The target is a lipoprotein from Spirosoma.

Target sequence: MKWLFFFLLLGSCRQEQAIPNQCGVNNPLTELPWLQKLASNKDLGVSIVQGTYQNQTVYAVYSCGRCFAGPYVSVYRCDGSSICSGLVVDKSSAGCTEIARNLSDKQTLLNE

Starting nanobody, numbered sequentially rather than by an antibody scheme: QVQLQESGGGLVQAGGSLTLSCAVSGLTFSLVIMGWFRQAPGKEREFVAAIERILGNTYYTDSVKGRFTISRDNAKNTVFLQMNSLKPEDTAVYYCAAARDIIYDKIPSAERYDYWGQGTQVTVSS

A model of the two together, with the target as the first chain:
Amino acid sequence: MKWLFFFLLLGSCRQEQAIPNQCGVNNPLTELPWLQKLASNKDLGVSIVQGTYQNQTVYAVYSCGRCFAGPYVSVYRCDGSSICSGLVVDKSSAGCTEIARNLSDKQTLLNE
Amino acid sequence: QVQLQESGGGLVQAGGSLTLSCAVSGLTFSLVIMGWFRQAPGKEREFVAAIERILGNTYYTDSVKGRFTISRDNAKNTVFLQMNSLKPEDTAVYYCAAARDIIYDKIPSAERYDYWGQGTQVTVSS
């Protein structure tokens, strides 16, 4: 009786919804059409990080068309509108690289 | 270094069309946004249009929306501005501009652009 009640309390956690997502989708790589196009483009070779910026879900998309020159980063909202773009550098006081590095709740969705 | 060269300016009657081109040379892989500004005699330089590199989102000042279209050809390192339904108030020197880093609310801000062309004159007669 005691163990059944304790097990039911432990089982109520919905940890299987691991990706907090305010875009209203379960899998953004297949359900956000603009993001799906970037993720499937093998010529771009993108990496995609989901995070939070100003209380909104955003996507930092890293594209390394020529990796020796360093990747580009763009940060997008759920609807694909841009927040910023920049060439990735070690440290930037106000650039897009700083915004992308400092996203909260970061989860890597794609790493190519 | 990056160099920008505009072409395609000229004289056109109101209601006409022109296509501006901006050829980009040098370290073109470093550019994440490219766009167009214009300056009429006695006025401040103003933002016209821009296009970002990865997703290709475009931005327009309100007075040109629906009439102007920015596009790019990455293989040729060229940015285009198709200008339709031209009006006398579109008369200006048009400048191509590019940046290595940009934040969205600063896209209209000329001081955030690192590289500039020499400009091409567009004159729209009535």

All structures and binding effects described here are computed, not measured.

## Mutant 1

What happens when the binder's CDR3 takes R100Y?

Predicted binding is much weaker. R100 forms a backbone-to-backbone hydrogen bond with target L87. Tyrosine could in principle keep that bond, but the mutant cannot be placed reliably, so the cause is unclear.

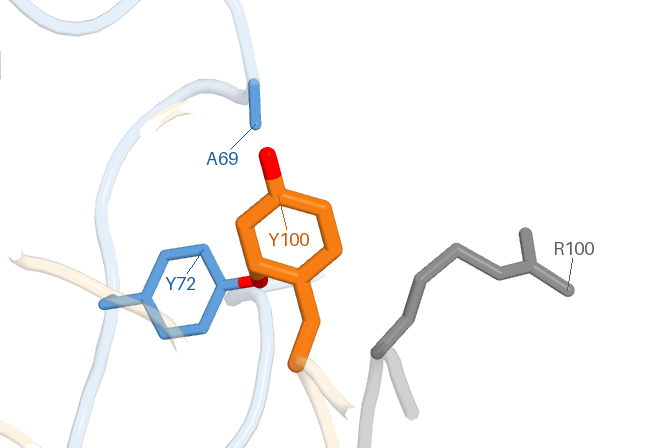
R100Y near target A69 and Y72, with the old side chain gray, the new one orange and target residues blue. Each close-up shows one of several predicted models, with close polar atoms joined by dashes; the text counts only contacts that most of the models share.

## Mutant 2

How does L55P, in CDR2, fare?

Predicted affinity decreases sharply, and the modelled complex is uncertain. L55 nestles against target W34, L38, Y76 and G80, and its backbone hydrogen-bonds to Y76. Proline is shorter and constrains the backbone, probably spoiling the fit to this largely hydrophobic patch.

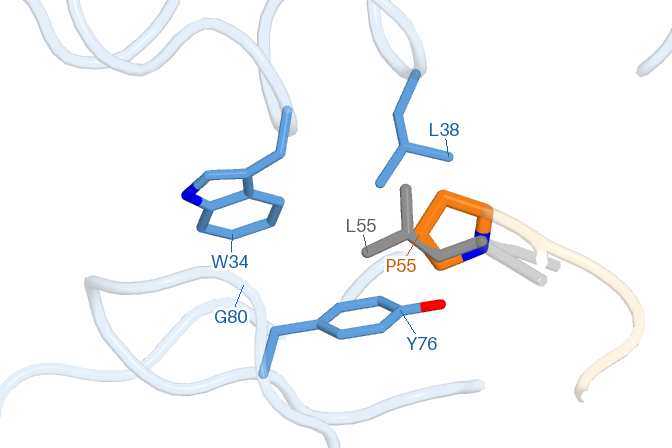
L55P with target W34, L38, Y76 and G80.

## Mutant 3

What does R53L do in the same loop?

It is predicted to weaken binding greatly. R53 lies against target Y72 and hydrogen-bonds to it, whereas leucine makes no lasting contact. Binder E52 also trades target Y76 for S82, and binder I54 leaves target L38, suggesting that arginine helps position the loop.

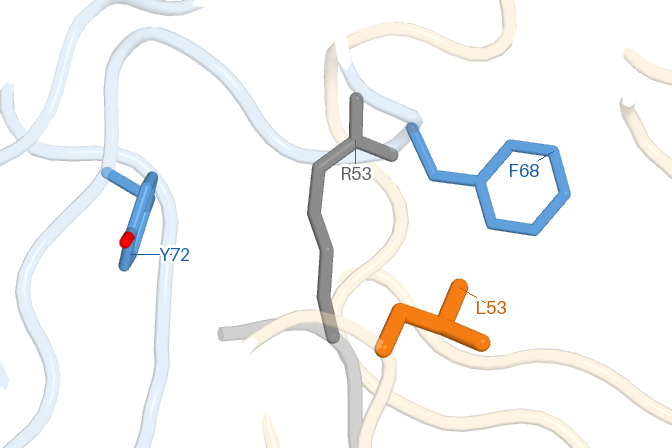
R53L with target F68 and Y72.

## Mutant 4

And the aromatic alternative, R53W?

Predicted binding is weaker. Tryptophan still rests on target Y72, which binder V32 now touches too, but the hydrogen bond is gone. Packing apparently replaces only part of what arginine provides.

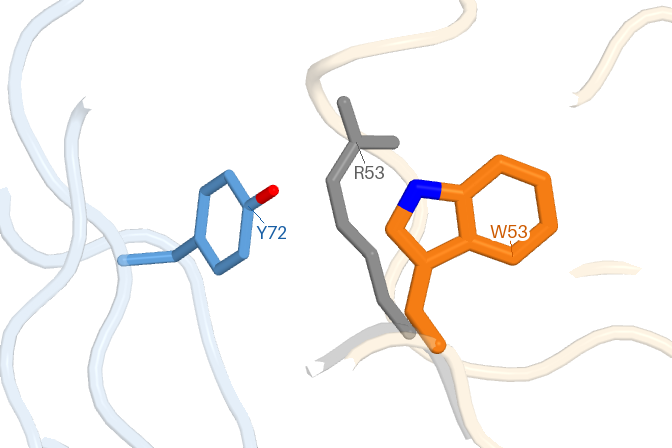
R53W beside target Y72.

## Mutant 5

What follows from V32Q/R53L/D101E?

Predicted affinity falls steeply, with no dependable binding geometry. Besides removing R53, this lengthens V32, which sits against target S85 and G86, and D101, which touches target G86 and G95 and hydrogen-bonds to the C96 backbone. R53L fares badly alone, so the other mutations cannot be judged.

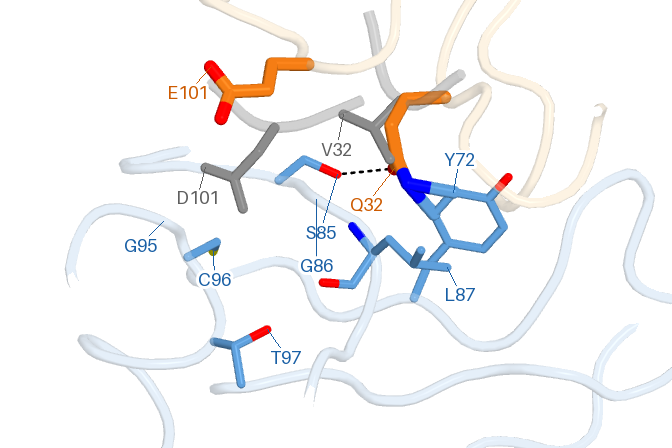
V32Q and D101E near target S85, G86, G95 and C96.

## Mutant 6

How does a larger hydrophobic residue, L55F, compare?

Predicted binding is far weaker, and the binder's placement is doubtful. Phenylalanine is nonpolar like leucine, but its rigid ring may not fit the space beside target W34, L38 and Y76.

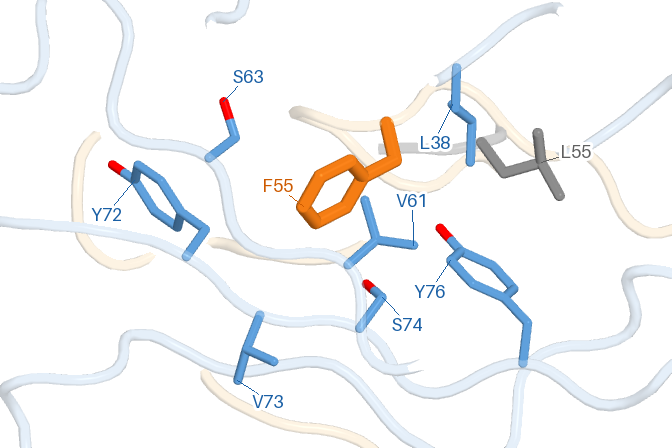
L55F near target L38, Y72 and Y76.

## Mutant 7

What is the effect of E52I, in CDR2?

Predicted affinity decreases greatly, and no trustworthy complex emerges. E52 both touches and hydrogen-bonds to target Y76. Isoleucine's side chain cannot accept a hydrogen bond, which may explain the loss.

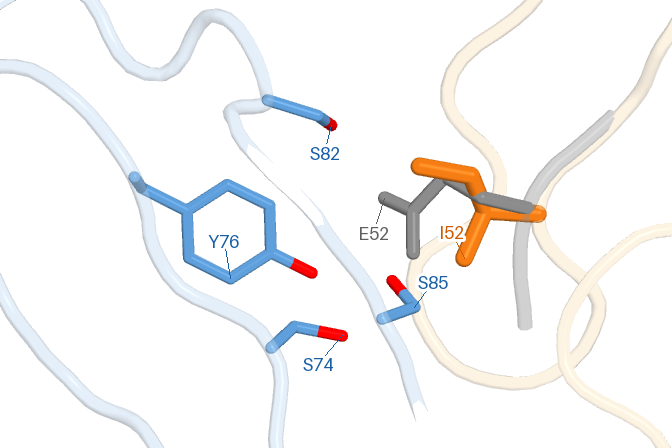
E52I laid onto the earlier design's pose, near target S74, Y76, S82 and S85.

## Mutant 8

What about R53L/L55I/D101I together?

The combination is predicted to weaken binding severely and leaves the docking uncertain. It removes the side chains bonding to target Y72 and C96 and reshapes the one facing target W34 and L38. With R53L present, the cost of either isoleucine is unknown.

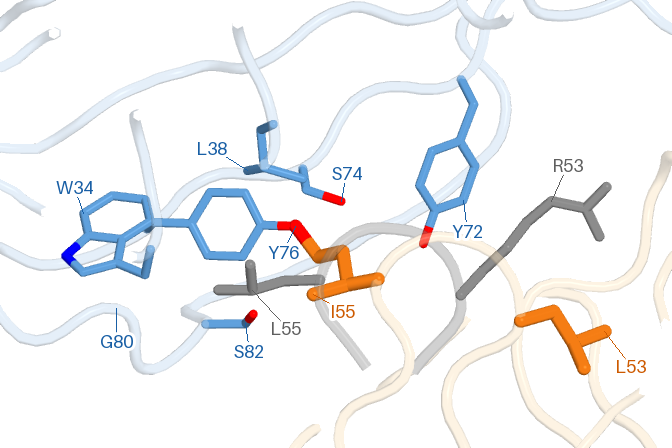
R53L and L55I near target W34, L38, Y72 and Y76.

## Mutant 9

How does F29I/E52Y/L55M turn out?

Predicted binding is much weaker, again without a reliable model. F29, in CDR1, touches target A69 and bonds through its backbone to target Y72, while E52 and L55 share target Y76. Changing both of those partners may disrupt that site, but no mutation is isolated. The starting nanobody remains the best design so far.

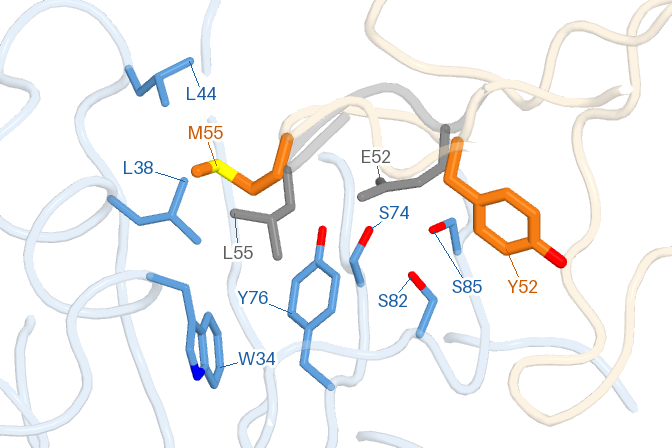
E52Y and L55M laid onto the earlier design's pose, near target W34, L38 and Y76.

## Mutant 10

What does M34T, in CDR1, do?

Predicted affinity increases. Neither methionine nor threonine makes a lasting contact with the target, so contacts do not explain the gain; an effect on how the binder's loops are supported is possible. M34T is carried forward.

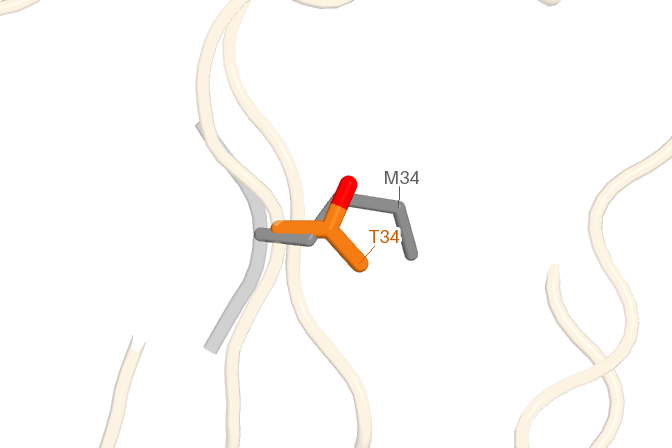
M34T, with no target residue close enough to draw.

## Mutant 11

What comes of adding F29S/S30I/Y104F?

Predicted binding is weaker than for the best design so far. Serine 29 gives up contact with target F68 and A69 and only grazes Y72, while isoleucine 30 settles against target L87. In CDR3, phenylalanine 104 keeps the backbone pairing with target I83 but loses tyrosine's contact with C84 and hydrogen bond to S85. The missing hydroxyl may matter, though the mutations' effects cannot be separated.

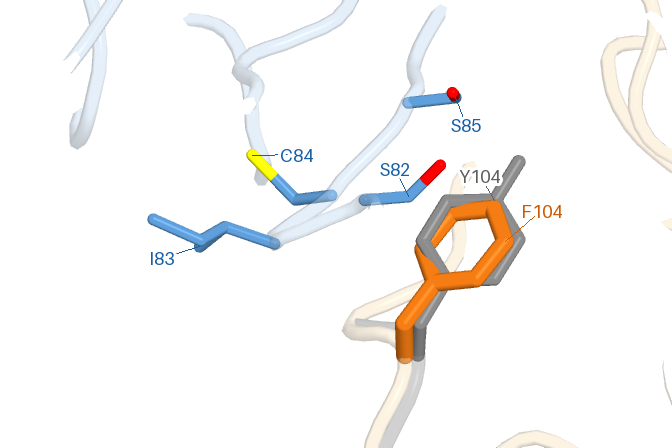
Y104F with target S82, I83, C84 and S85.

## Mutant 12

How does L55Y/R100Y/Y104A compare?

Predicted affinity drops steeply, and the binding arrangement is uncertain. Position 55 gains a bulky ring, position 100 loses the charge that now forms a salt bridge with target D90, and position 104 loses the ring lying along target S82 to S85. Each could contribute, and R100Y alone was already very costly.

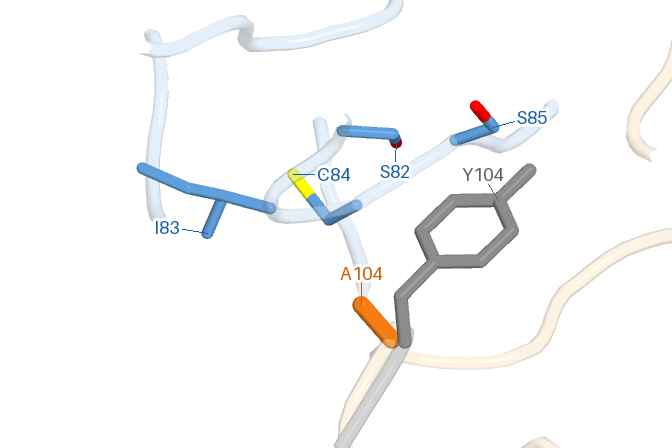
Y104A with target S82, I83, C84 and S85.

## Mutant 13

What results from I54L/D101S/S109Q?

Predicted binding is stronger. I54 touches target L38, S63 and Y72; leucine keeps L38 and reaches L44, V61 and Y76, a more hydrophobic set. Serine 101 loses aspartate's bond to target C96 and only brushes the surface, and position 109 has no lasting contact either way. Binder L55 also loses its backbone bond to target Y76.

Better burial at 54 is a plausible cause, but it is not tested alone. All three mutations are kept.

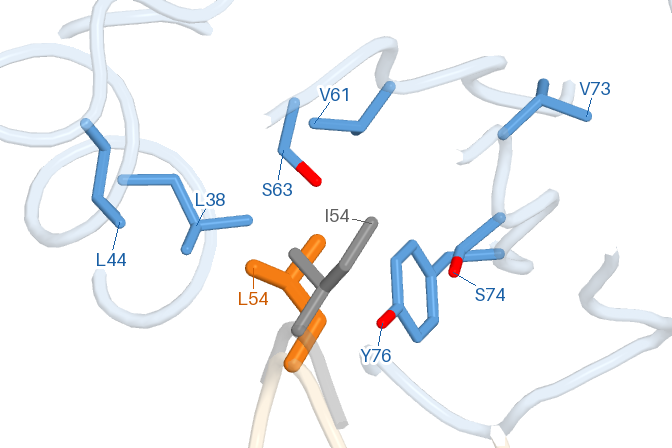
I54L near target L38, L44, V61, S63 and Y76.

## Mutant 14

What does Y59L do in CDR2?

It is predicted to weaken binding. Y59 hydrogen-bonds to target S82, while the shorter, nonpolar leucine makes no stable contact. Binder Y104 also loses its hold on target S85. New contacts from binder S101 to target S85 and binder I103 to target G95 apparently do not compensate.

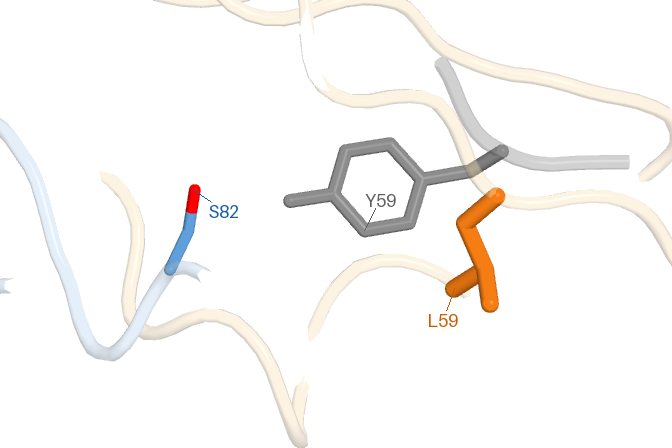
Y59L beside target S82.

## Mutant 15

How does F29S behave on its own?

Predicted affinity increases. Phenylalanine touches target A69, with a backbone bond to Y72; serine instead touches target C67 and hydrogen-bonds to the A69 backbone. Binder L27 now meets A69 as well, so a small polar residue may let CDR1 settle against this target loop.

F29S is kept. Its earlier setback came with two other mutations and a different background.

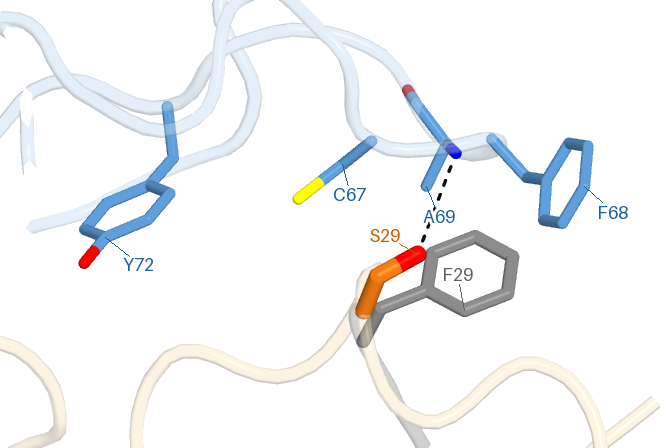
F29S with target C67, F68, A69 and Y72.

## Mutant 16

What about the long, flexible side chain of R53M?

Predicted binding is weaker. Methionine keeps none of arginine's contact with target Y72. The backbones of binder S29 and S30 now bond to Y72, but binder L54 leaves it, and CDR1 loses its contacts with target A69. As with leucine and tryptophan, arginine's polar tip seems to be missed.

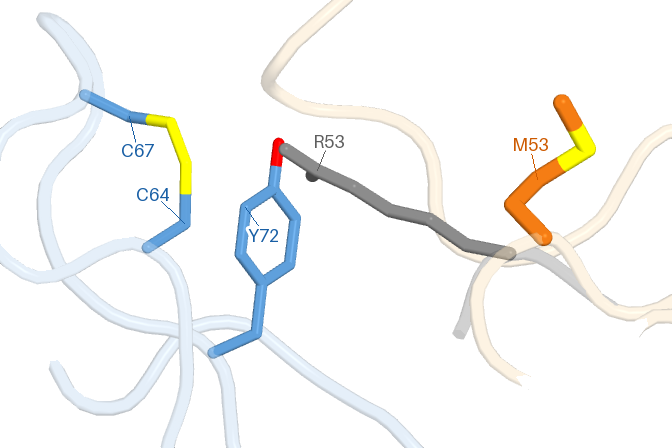
R53M near target C64, C67 and Y72.

## Mutant 17

What happens with the polar substitution L55N?

Predicted affinity decreases sharply. Asparagine still touches target Y76 and adds a hydrogen bond to S82, but abandons W34, L38 and G80. Binder E52 loses target Y76 too. Together with proline and phenylalanine, this suggests the site needs both leucine's shape and its nonpolar character.

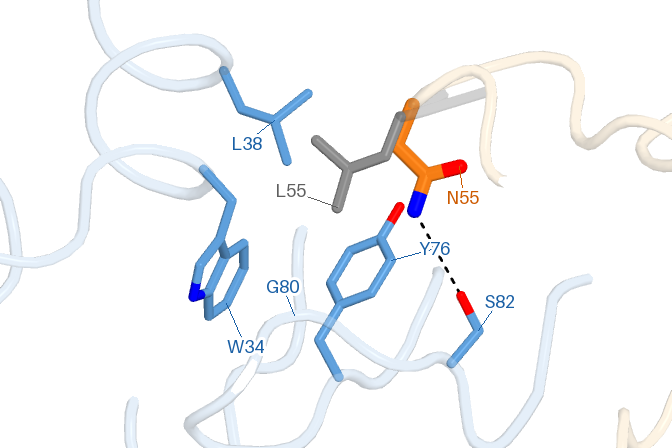
L55N with target W34, L38, Y76, G80 and S82.

## Mutant 18

How does S30T/L54V/S101L fare?

Predicted binding is far weaker. The shorter valine 54 keeps target L38 and Y76 but loses L44, V61 and Y72. Threonine 30 gains contact with target L87 and leucine 101 with target C96, yet binder R100's backbone bond to L87 and CDR1's hold on target A69 disappear. An underfilled pocket at 54 is one possible cause among several.

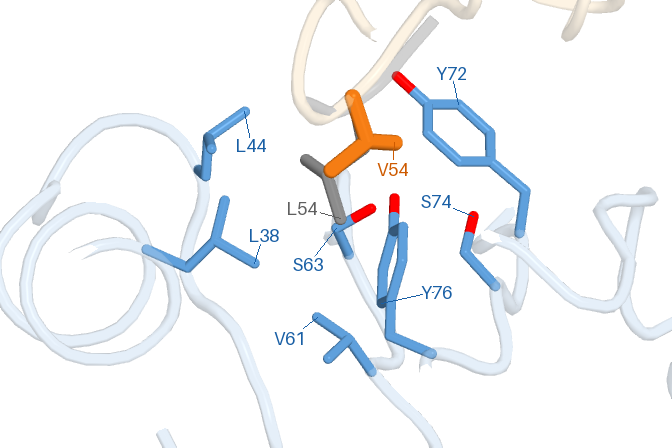
L54V near target L38, L44, V61, Y72 and Y76.

## Mutant 19

What does V32E do in CDR1?

It is predicted to weaken binding. Glutamate retains valine's contacts with target Y72, S85 and G86 and adds a hydrogen bond to S85. However, binder L27 and S29 lose their contacts with target C67 and A69, and S29's backbone turns to Y72. That shift, or partly burying a charge, may outweigh the new bond.

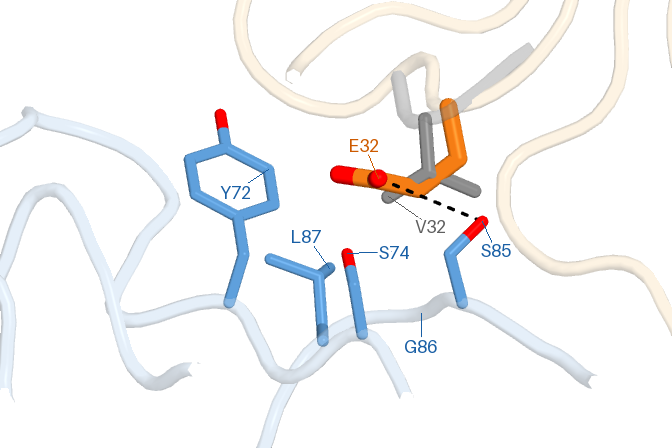
V32E with target Y72, S85, G86 and L87.

## What the predictions favor

The best design overall is mutant 15, carrying F29S/M34T/I54L/D101S/S109Q. Its predicted binding is much stronger than the starting nanobody's, and its interface is modelled with confidence.

Final sequence: QVQLQESGGGLVQAGGSLTLSCAVSGLTSSLVITGWFRQAPGKEREFVAAIERLLGNTYYTDSVKGRFTISRDNAKNTVFLQMNSLKPEDTAVYYCAAARSIIYDKIPQAERYDYWGQGTQVTVSS

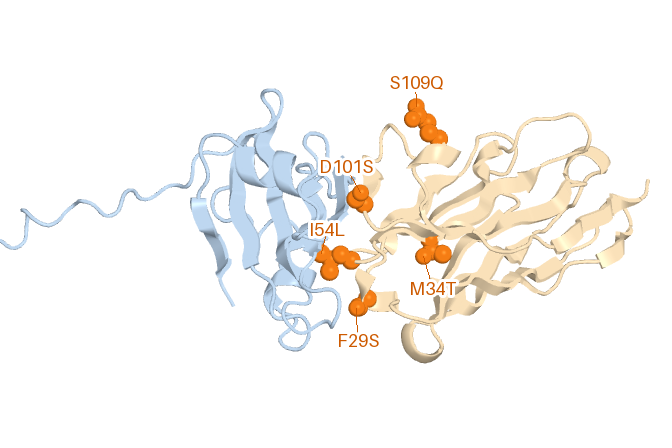
The final complex, with the target pale blue, the binder pale orange and side chains that differ from the start as orange spheres.

The predictions favor leucines at binder positions 54 and 55, covering the target's hydrophobic patch of W34, L38, L44, V61 and Y76. The evidence is firmest at 55, since 54 changed only alongside other positions. Around them, the binder needs hydrogen-bonding side chains: E52 for target Y76, R53 for target Y72 and Y59 for target S82, which binder N57 also engages.

In CDR3, the backbones of R100, I102 and Y104 pair with target L87, S85 and I83, and arginine at 100 and tyrosine at 104 appear worth keeping. In CDR1, the models prefer a small polar residue at 29 beside target C67 and A69, valine at 32 and, away from the interface, threonine at 34.

Avoid proline, a ring or a polar group at 55, hydrophobic replacements at 52, 53 and 59, tyrosine at 100 and glutamate at 32. On this target, a new hydrogen bond is not predicted to pay off when it costs hydrophobic packing or unseats neighboring residues.